Client: The target is a rhodanese from Cyanobacteriota: MNLSSINVQELEVILREENPEIQLIDVREEREADIAFLPQFQLFPLSQYEQWSDKIKTVFKPELETIVICHHGIRSANMCQWLISQGFTKVKNVSGGINAYAVYIDSSIPRY

The starting minibinder is: MKEKGFDSKDWREFIDSLIALDNRDIEDYEKEREIVEEMKEKFKDPPHLAYHVEFLEEVFEKYEEEYEEENR

This is the structural model for those sequences.
Amino acid sequence: MNLSSINVQELEVILREENPEIQLIDVREEREADIAFLPQFQLFPLSQYEQWSDKIKTVFKPELETIVICHHGIRSANMCQWLISQGFTKVKNVSGGINAYAVYIDSSIPRY
Amino acid sequence: MKEKGFDSKDWREFIDSLIALDNRDIEDYEKEREIVEEMKEKFKDPPHLAYHVEFLEEVFEKYEEEYEEENR
């Protein structure tokens, strides 16, 4: 099964363009976002799935490109699969997560 | 629970395991492999969780391959 993904270099371009039709979801926990956060993303902590999952389609449009990030790309890969099951058609995982972004793109972002 | 939510207890346990796995040091991949194998056994029976674990295996195999190439 092939997961569609982007690398952090591609993510940097997307973040600089600020296209409002590209949806950006961070599934890390609040404590992790307190350490390091990419402000273009909206935080939907995976541990809080029961609180937000029924509302996901009221916040996001399934037909729009949707990019999901987490710490190293493992949580977000599973979230991408779940979003596909919910009718999202253009879902992409950020390979290597925010950690790879900190390593390769912006060293001012704290690593943990 | 709803069709895509599974049993809420099983789903919460799976999510907790994913959080733990994704926050470990990637360079300790032997321990991470042990965790993935434990998840495969623990979540094998609920069909929706088994599917997610199978997908996780594909992702983790890619990370292991990349790590081995870089650290030869």
């Amino acid at each position: 099964m092939n997961l569609s993904s982007i690398n952090v270099q591609e993510l940097e371009v997307i973040l600089r363009e600020e296209n409002p039709e590209i949806q950006l979801i961070d599934v890390r926990e609040e404590r992790e976002a307190d350490i390091a956060f990419l402000p273009q993303f909206q935080l939907f902590p995976l541990s809080q799935y029961e609180q937000w999952s029924d509302k996901i389609k009221t916040v996001f449009k399934p037909e729009l490109e949707t990019i999901v990030i987490c710490h190293h790309g493992i949580r977000s890969a599973n979230m991408c699969q779940w979003l596909i099951s919910q009718g999202f058609t253009k879902v992409k995982n950020v390979s290597g997560g925010i950690n790879a972004y900190a390593v390769y793109i912006d060293s001012s972002i704290p690593r943990y | 629970m709803k069709e895509k939510g599974f049993d809420s207890k099983d789903w919460r346990e799976f999510i907790d395991s994913l959080i733990a796995l994704d926050n470990r040091d990637i360079e300790d991949y032997e321990k991470e492999r042990e965790i993935v194998e434990e998840m495969k056994e623990k979540f094998k029976d609920p069909p929706h969780l088994a599917y997610h674990v199978e997908f996780l295996e594909e992702v983790f195999e890619k990370y292991e391959e990349e790590y081995e190439e870089e650290n030869r």

Consultant: Every structure and outcome here is a computed view of the interface, not a laboratory measurement.

Client: Is the Leu18Arg+Glu58Arg variant a stronger binder than the start?

Consultant: No, it's predicted to be weaker. Binder Leu18, in helix 1, packs against target Asn78, and Glu58, in helix 3, hydrogen-bonds to the backbone of target Met1. With both arginines, no reliable placement emerges. Burying a charge at 18 could be costly, but the edits aren't separated.

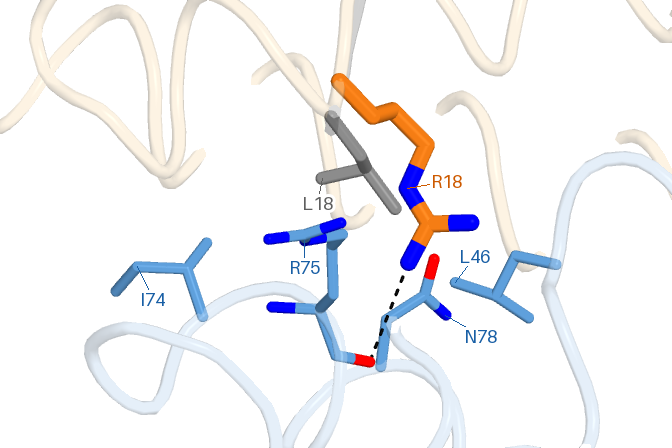
Leu18Arg near target Ile74, Arg75 and Asn78, with the old side chain gray, the new one orange and target residues blue. In every panel, a dashed line is a polar contact in that particular model; the text goes by what most predictions agree on, which may be fewer bonds.

Client: Tell me if Leu18Arg+Glu58Ile compromises binding.

Consultant: Yes, predicted binding suffers, and the pose is again uncertain. Arg18 is the shared suspect, though both variants also remove Glu58, and an isoleucine side chain cannot replace its hydrogen bond. The start remains the running best.

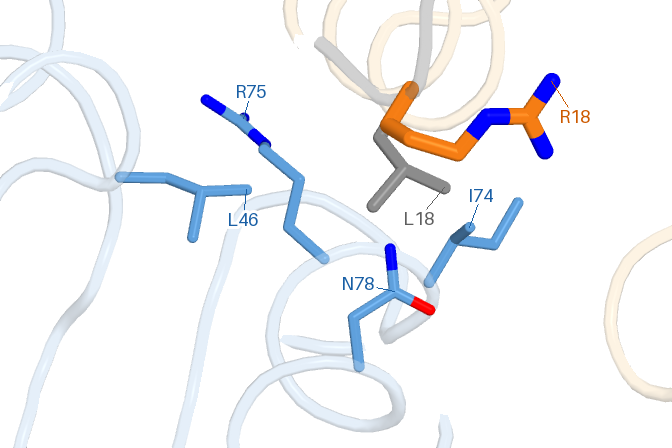
Leu18Arg near target Leu46, Ile74, Arg75 and Asn78.

Client: Compare Phe55Tyr with the running best: which binds more tightly?

Consultant: Neither; they look equivalent in the predictions. Either ring on helix 3 rests against target Leu3, Ala77 and Gln81, so the hydroxyl seems to add little. Binder Asn23 loses its hydrogen bond to target His71. Phe55 stays.

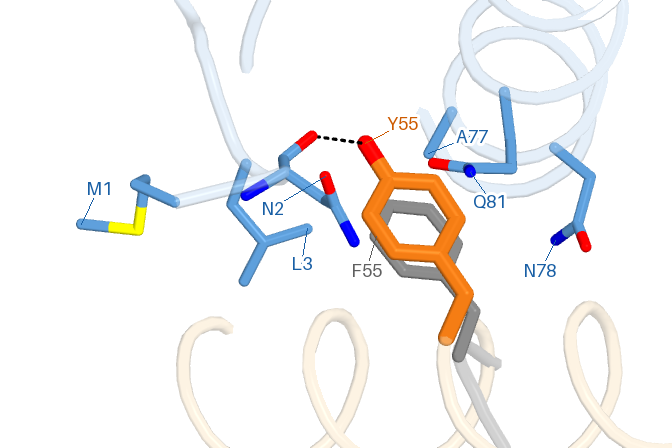
Phe55Tyr near target Leu3, Ala77 and Gln81.

Client: Is Val59Trp worse at binding than the running best?

Consultant: No, they're predicted to be comparable. Val59, in helix 3, only grazes target Ala77, whereas tryptophan spreads over Leu3, Gly73, Ile74 and Ala77, and binder Phe60 reaches Ile74. The contacts don't explain why this brings no gain. Val59 stays.

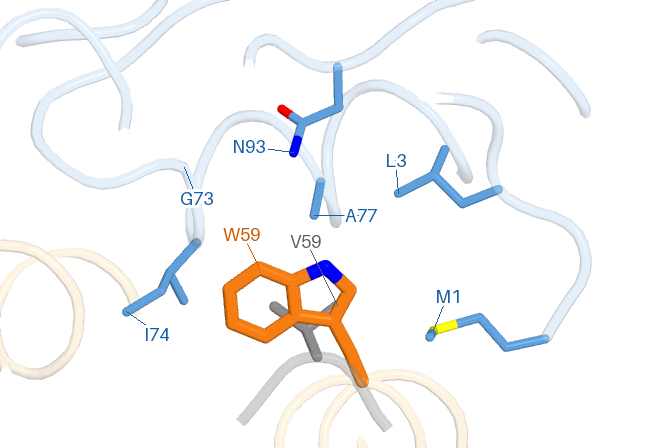
Val59Trp near target Leu3, Gly73, Ile74 and Ala77.

Client: We are deciding which designs to keep, so should Arg12Lys+Asp22Met bind worse than the running best?

Consultant: Yes, it's expected to bind worse, with no dependable pose. In helix 1, Arg12 has no lasting target contact, but Asp22 hydrogen-bonds to the backbone of target His71, His72 and Ile74 and forms a salt bridge with Arg75. Methionine's side chain cannot replace that network, making it the likelier cause.

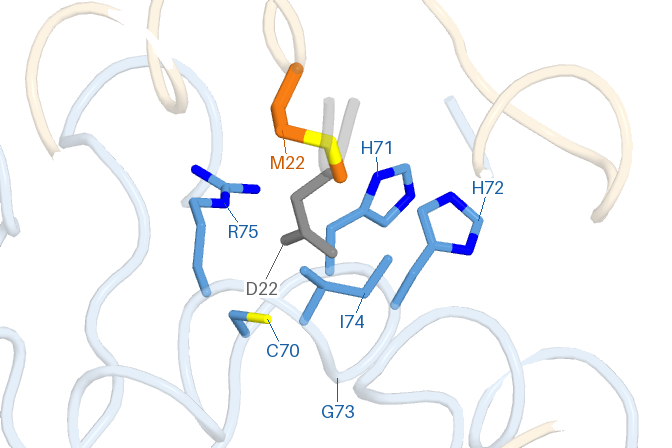
Asp22Met near target His71, His72, Ile74 and Arg75.

Client: Is the Ser8Val+Phe14Tyr variant a stronger binder?

Consultant: No, it's predicted to bind about as well. Binder loop position 8 skims target Glu50 either way. In helix 1, Phe14 only brushes target Asn78, while tyrosine packs against it and adds a hydrogen bond, perhaps merely replacing one to water. Neither edit is kept.

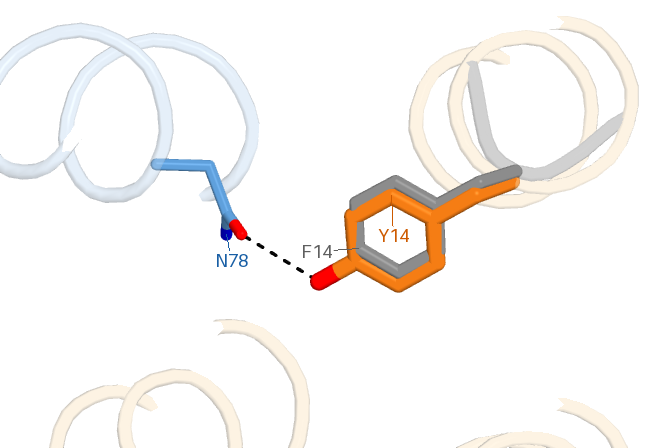
Phe14Tyr beside target Asn78.

Client: Tell me if Asp22Leu+Phe55Tyr compromises binding.

Consultant: Yes, predicted binding is far worse, and the binder has no convincing placement. Phe55Tyr alone is neutral, which points to Asp22Leu. Leucine is close to aspartate in size but lacks the carboxylate that engages the target's backbone and Arg75.

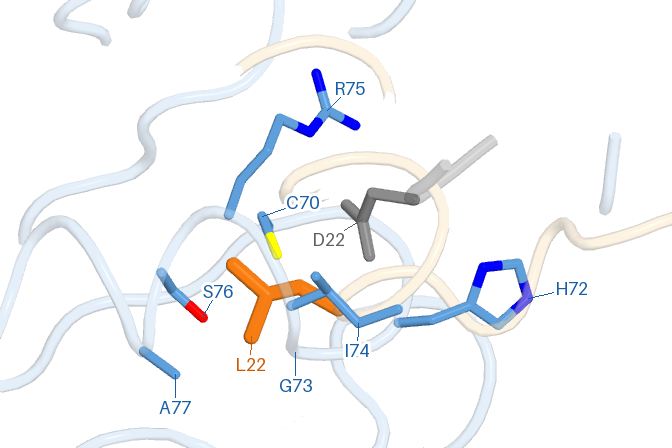
Asp22Leu near target His72, Gly73, Ile74 and Arg75, with the variant laid onto the earlier design's pose.

Client: Compare Ser8Gly+Phe55Tyr with the running best: which binds more tightly?

Consultant: Neither; their modelled binding is similar. Gly8 gives up a faint contact with target Glu50. Tyr55 trades target Ala77 for Met1 and hydrogen-bonds to Gln81, while binder Asn23 loses its bond to His71. Gains and losses may cancel, and the start stays.

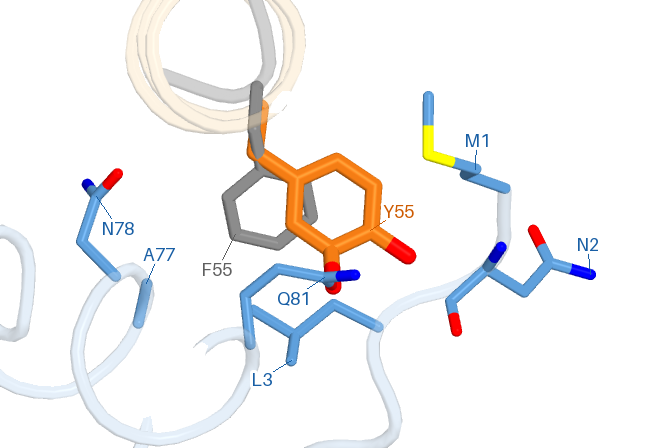
Phe55Tyr near target Met1, Leu3, Ala77 and Gln81.

Client: Is Phe55Leu worse at binding than the running best?

Consultant: No, it's predicted to be better, and becomes the running best. Leucine keeps target Leu3 and Ala77 and contacts Asn78 instead of Gln81. Binder Trp11 gains a hydrogen bond to target Tyr49 and packing against Trp82, though Asp22 loses its bond to the His71 backbone. A smaller nonpolar side chain may seat more comfortably against this target helix than either ring.

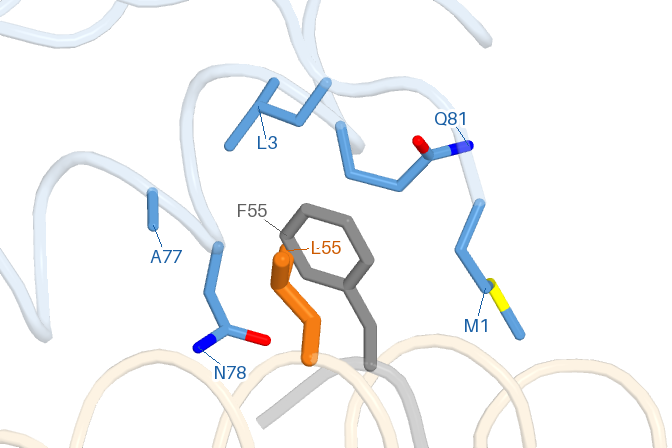
Phe55Leu near target Leu3, Ala77, Asn78 and Gln81.

Client: Should Ile19Leu+Leu55Phe bind worse than the running best?

Consultant: Yes, it's expected to bind worse. Position 19, in helix 1, lies against target Leu46 and Ser47 either way. The restored Phe55 leaves target Asn78 and reaches Met1 and Gln81. Undoing the previous gain plausibly explains the drop, though Leu19 may contribute.

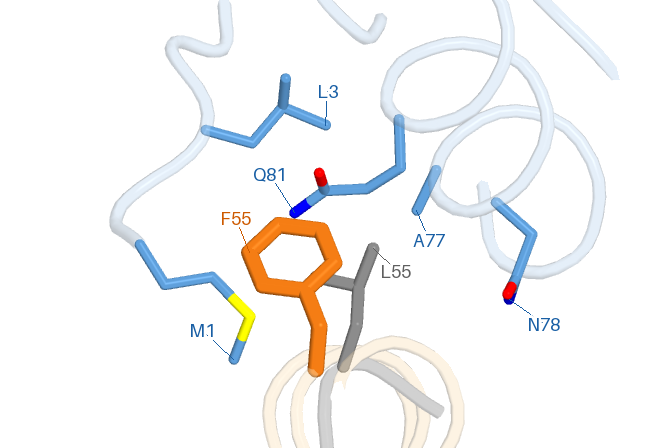
Leu55Phe near target Met1, Leu3, Ala77, Asn78 and Gln81.

Client: Is the Leu21Val+Glu70Leu variant a stronger binder?

Consultant: No, predicted binding is about level. Shortening Leu21 in helix 1 removes a marginal contact with target Ile74, and binder loop position 70 has no steady partner either way. The pose shifts, trading binder Trp11's contact with target Trp82 and bond to Tyr49 for more hydrogen bonding at Asp22. Neither edit is kept.

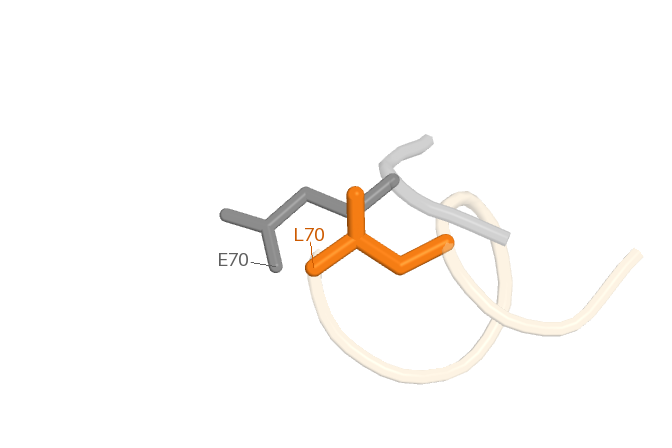
Glu70Leu, with the old binder laid onto the new pose and no target residue close enough to draw.

Client: Tell me if His52Asp+Leu56Val compromises binding.

Consultant: Yes, it does in the predictions. His52, in helix 3, hydrogen-bonds to target Asn78 and packs against it and Gln81; the shorter aspartate hardly reaches Asn78. Position 56 only skims target Ile74 and Asn78 either way, so losing histidine is the likelier cause.

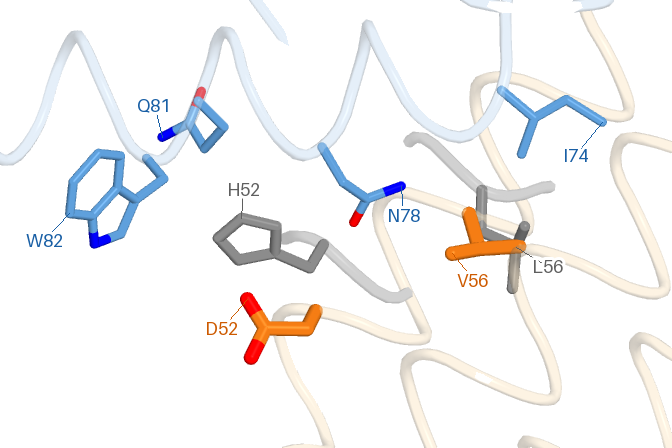
His52Asp and Leu56Val near target Ile74, Asn78, Gln81 and Trp82.

Client: Compare Ile26Ala with the running best: which binds more tightly?

Consultant: Neither; they're computed to be about equal. Ile26, in a binder loop, leans on target His72, and alanine loses that contact, which therefore seems dispensable. Ile26 stays.

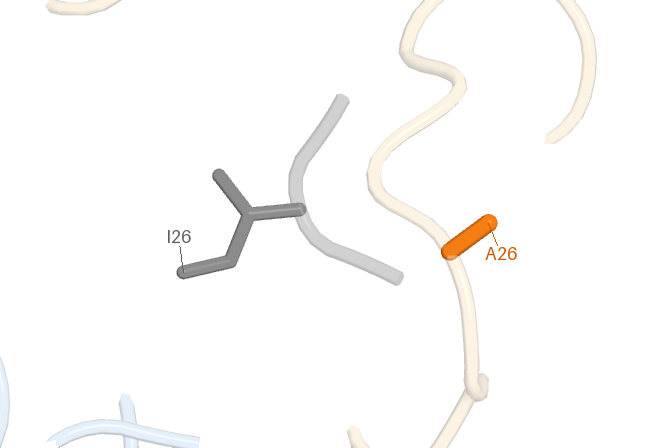
Ile26Ala, with the old binder laid onto the new pose and no target residue close enough to draw.

Client: Is Phe60Tyr+Glu70Asp worse at binding than the running best?

Consultant: Yes, it's predicted to be worse. Phe60, in helix 3, packs against target Ile74, and tyrosine loses that contact, while Asp70 only brushes target Tyr104. Binder Trp11 also loses its bond to target Tyr49. A hydroxyl may suit the nonpolar Ile74 patch poorly, although neither edit is isolated.

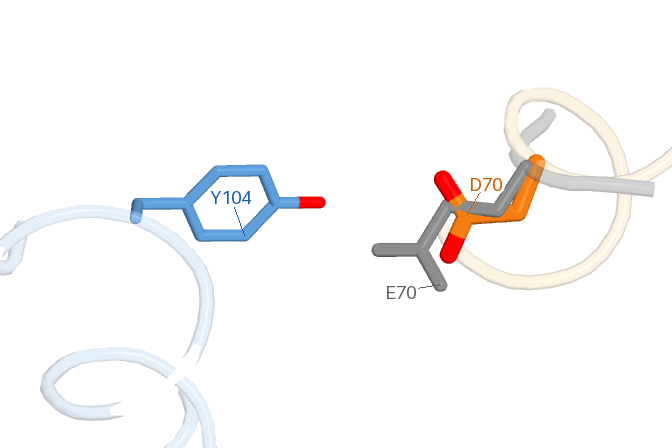
Glu70Asp near target Tyr104, with the old binder laid onto the new pose.

Client: For deciding what to keep, should His52Lys+Tyr63Asn bind worse than the running best?

Consultant: Yes, weaker binding is expected. Lys52 loses histidine's hydrogen bond to target Asn78 and makes only glancing contacts. Further along helix 3, Tyr63 covers target His72 and Ile74, whereas asparagine just grazes His72, Ser95 and Gly96. Both edits give up ring packing, so either could be responsible.

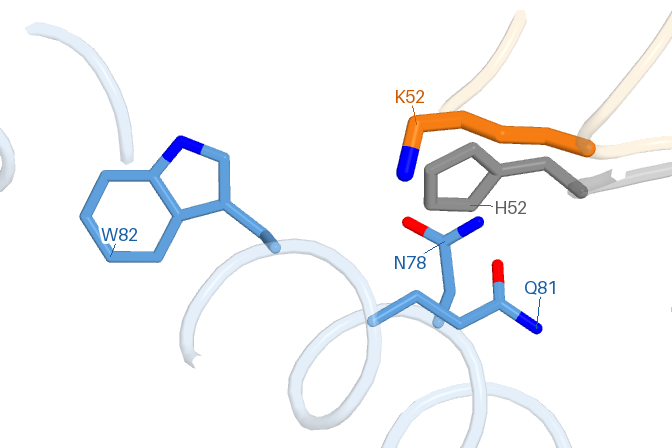
His52Lys near target Asn78, Gln81 and Trp82.

Client: Is the Leu18Val variant a stronger binder?

Consultant: No, it's predicted to be weaker. Valine packs against target Ile74 and Arg75 instead of Asn78, and binder Val59 loses Ile74, despite new contacts elsewhere. Leucine's reach probably matters here, and valine is also less favorable in a helix.

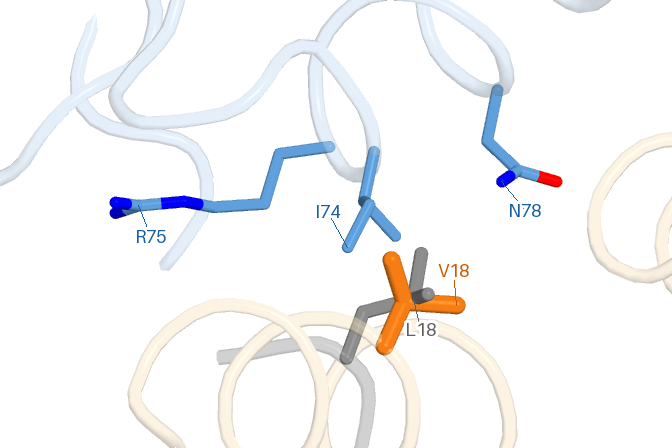
Leu18Val near target Ile74, Arg75 and Asn78.

Client: Tell me if Asn23Leu+Leu56Ile compromises binding.

Consultant: It doesn't; predicted binding is far stronger, making this the running best. Asn23, in helix 1, only skims target Arg31, Glu32 and Arg75, while leucine packs against Glu32, presumably along its carbon stem. Ile56 turns a faint contact with target Ile74 into packing.

The pose shifts too: binder Ile19 gains target Arg75, Leu21 gains Ile74, and Asp22's backbone bonds to His71, while Trp11 loses Trp82 and its bond to Tyr49. A closer fit around target residues 71 to 75 may explain the gain, but neither edit can be credited alone.

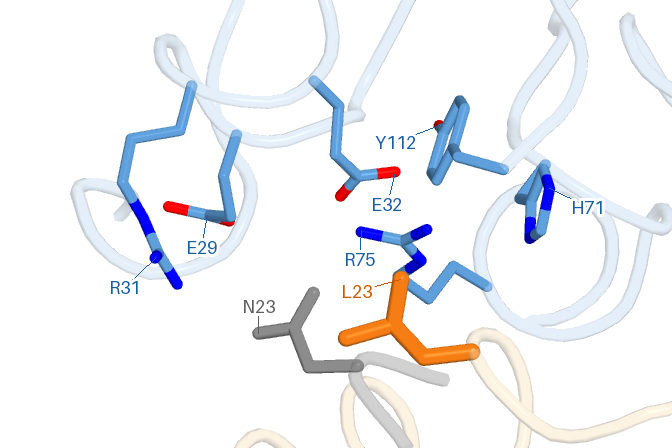
Asn23Leu near target Arg31, Glu32, His71 and Arg75.

Client: Compare His52Phe with the running best: which binds more tightly?

Consultant: The running best does, in the predictions. Phenylalanine preserves the packing against target Asn78, Gln81 and Trp82 but cannot hydrogen-bond to Asn78. Aspartate and lysine lose that bond too, which suggests this position needs a ring that is also polar.

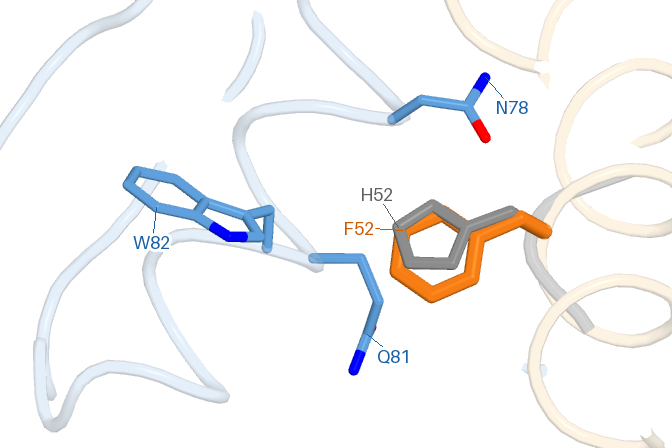
His52Phe near target Asn78, Gln81 and Trp82.

Client: Which design is best overall?

Consultant: The one carrying Asn23Leu+Phe55Leu+Leu56Ile, predicted to bind far better than the start, with a confidently modelled interface: MKEKGFDSKDWREFIDSLIALDLRDIEDYEKEREIVEEMKEKFKDPPHLAYHVELIEEVFEKYEEEYEEENR

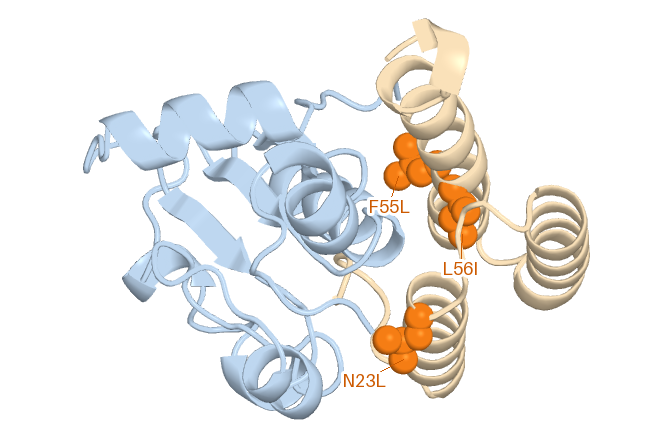
The final complex, with the target pale blue, the binder pale orange and side chains that differ from the start as orange spheres.

Client: What does this target want from a binder?

Consultant: The predictions favor two polar anchors amid well-fitted nonpolar packing. Binder Asp22 supplies a carboxylate for Arg75 and the target backbone around His71 to Ile74. His52 supplies a ring that both packs and hydrogen-bonds at target Asn78.

Around them, the predictions favor leucine at binder position 18, leucine over an aromatic ring at 55, and Leu23 paired with Ile56. Target Ile74 gathers nonpolar side chains from binder positions 21, 56, 59 and 60. At the edges, binder Trp11 and Ile15 rest against target Tyr49, and Tyr67 against Val8, Ala100 and Tyr104, though edits never probe these positions.

The predictions argue against nonpolar replacements for Asp22, giving up His52's hydrogen bond, and shortening Leu18. With less certainty, they disfavor a charge at 18 and polar changes at 60 or 63. Extra contacts alone, as with Trp59 or Tyr14, bring no predicted gain.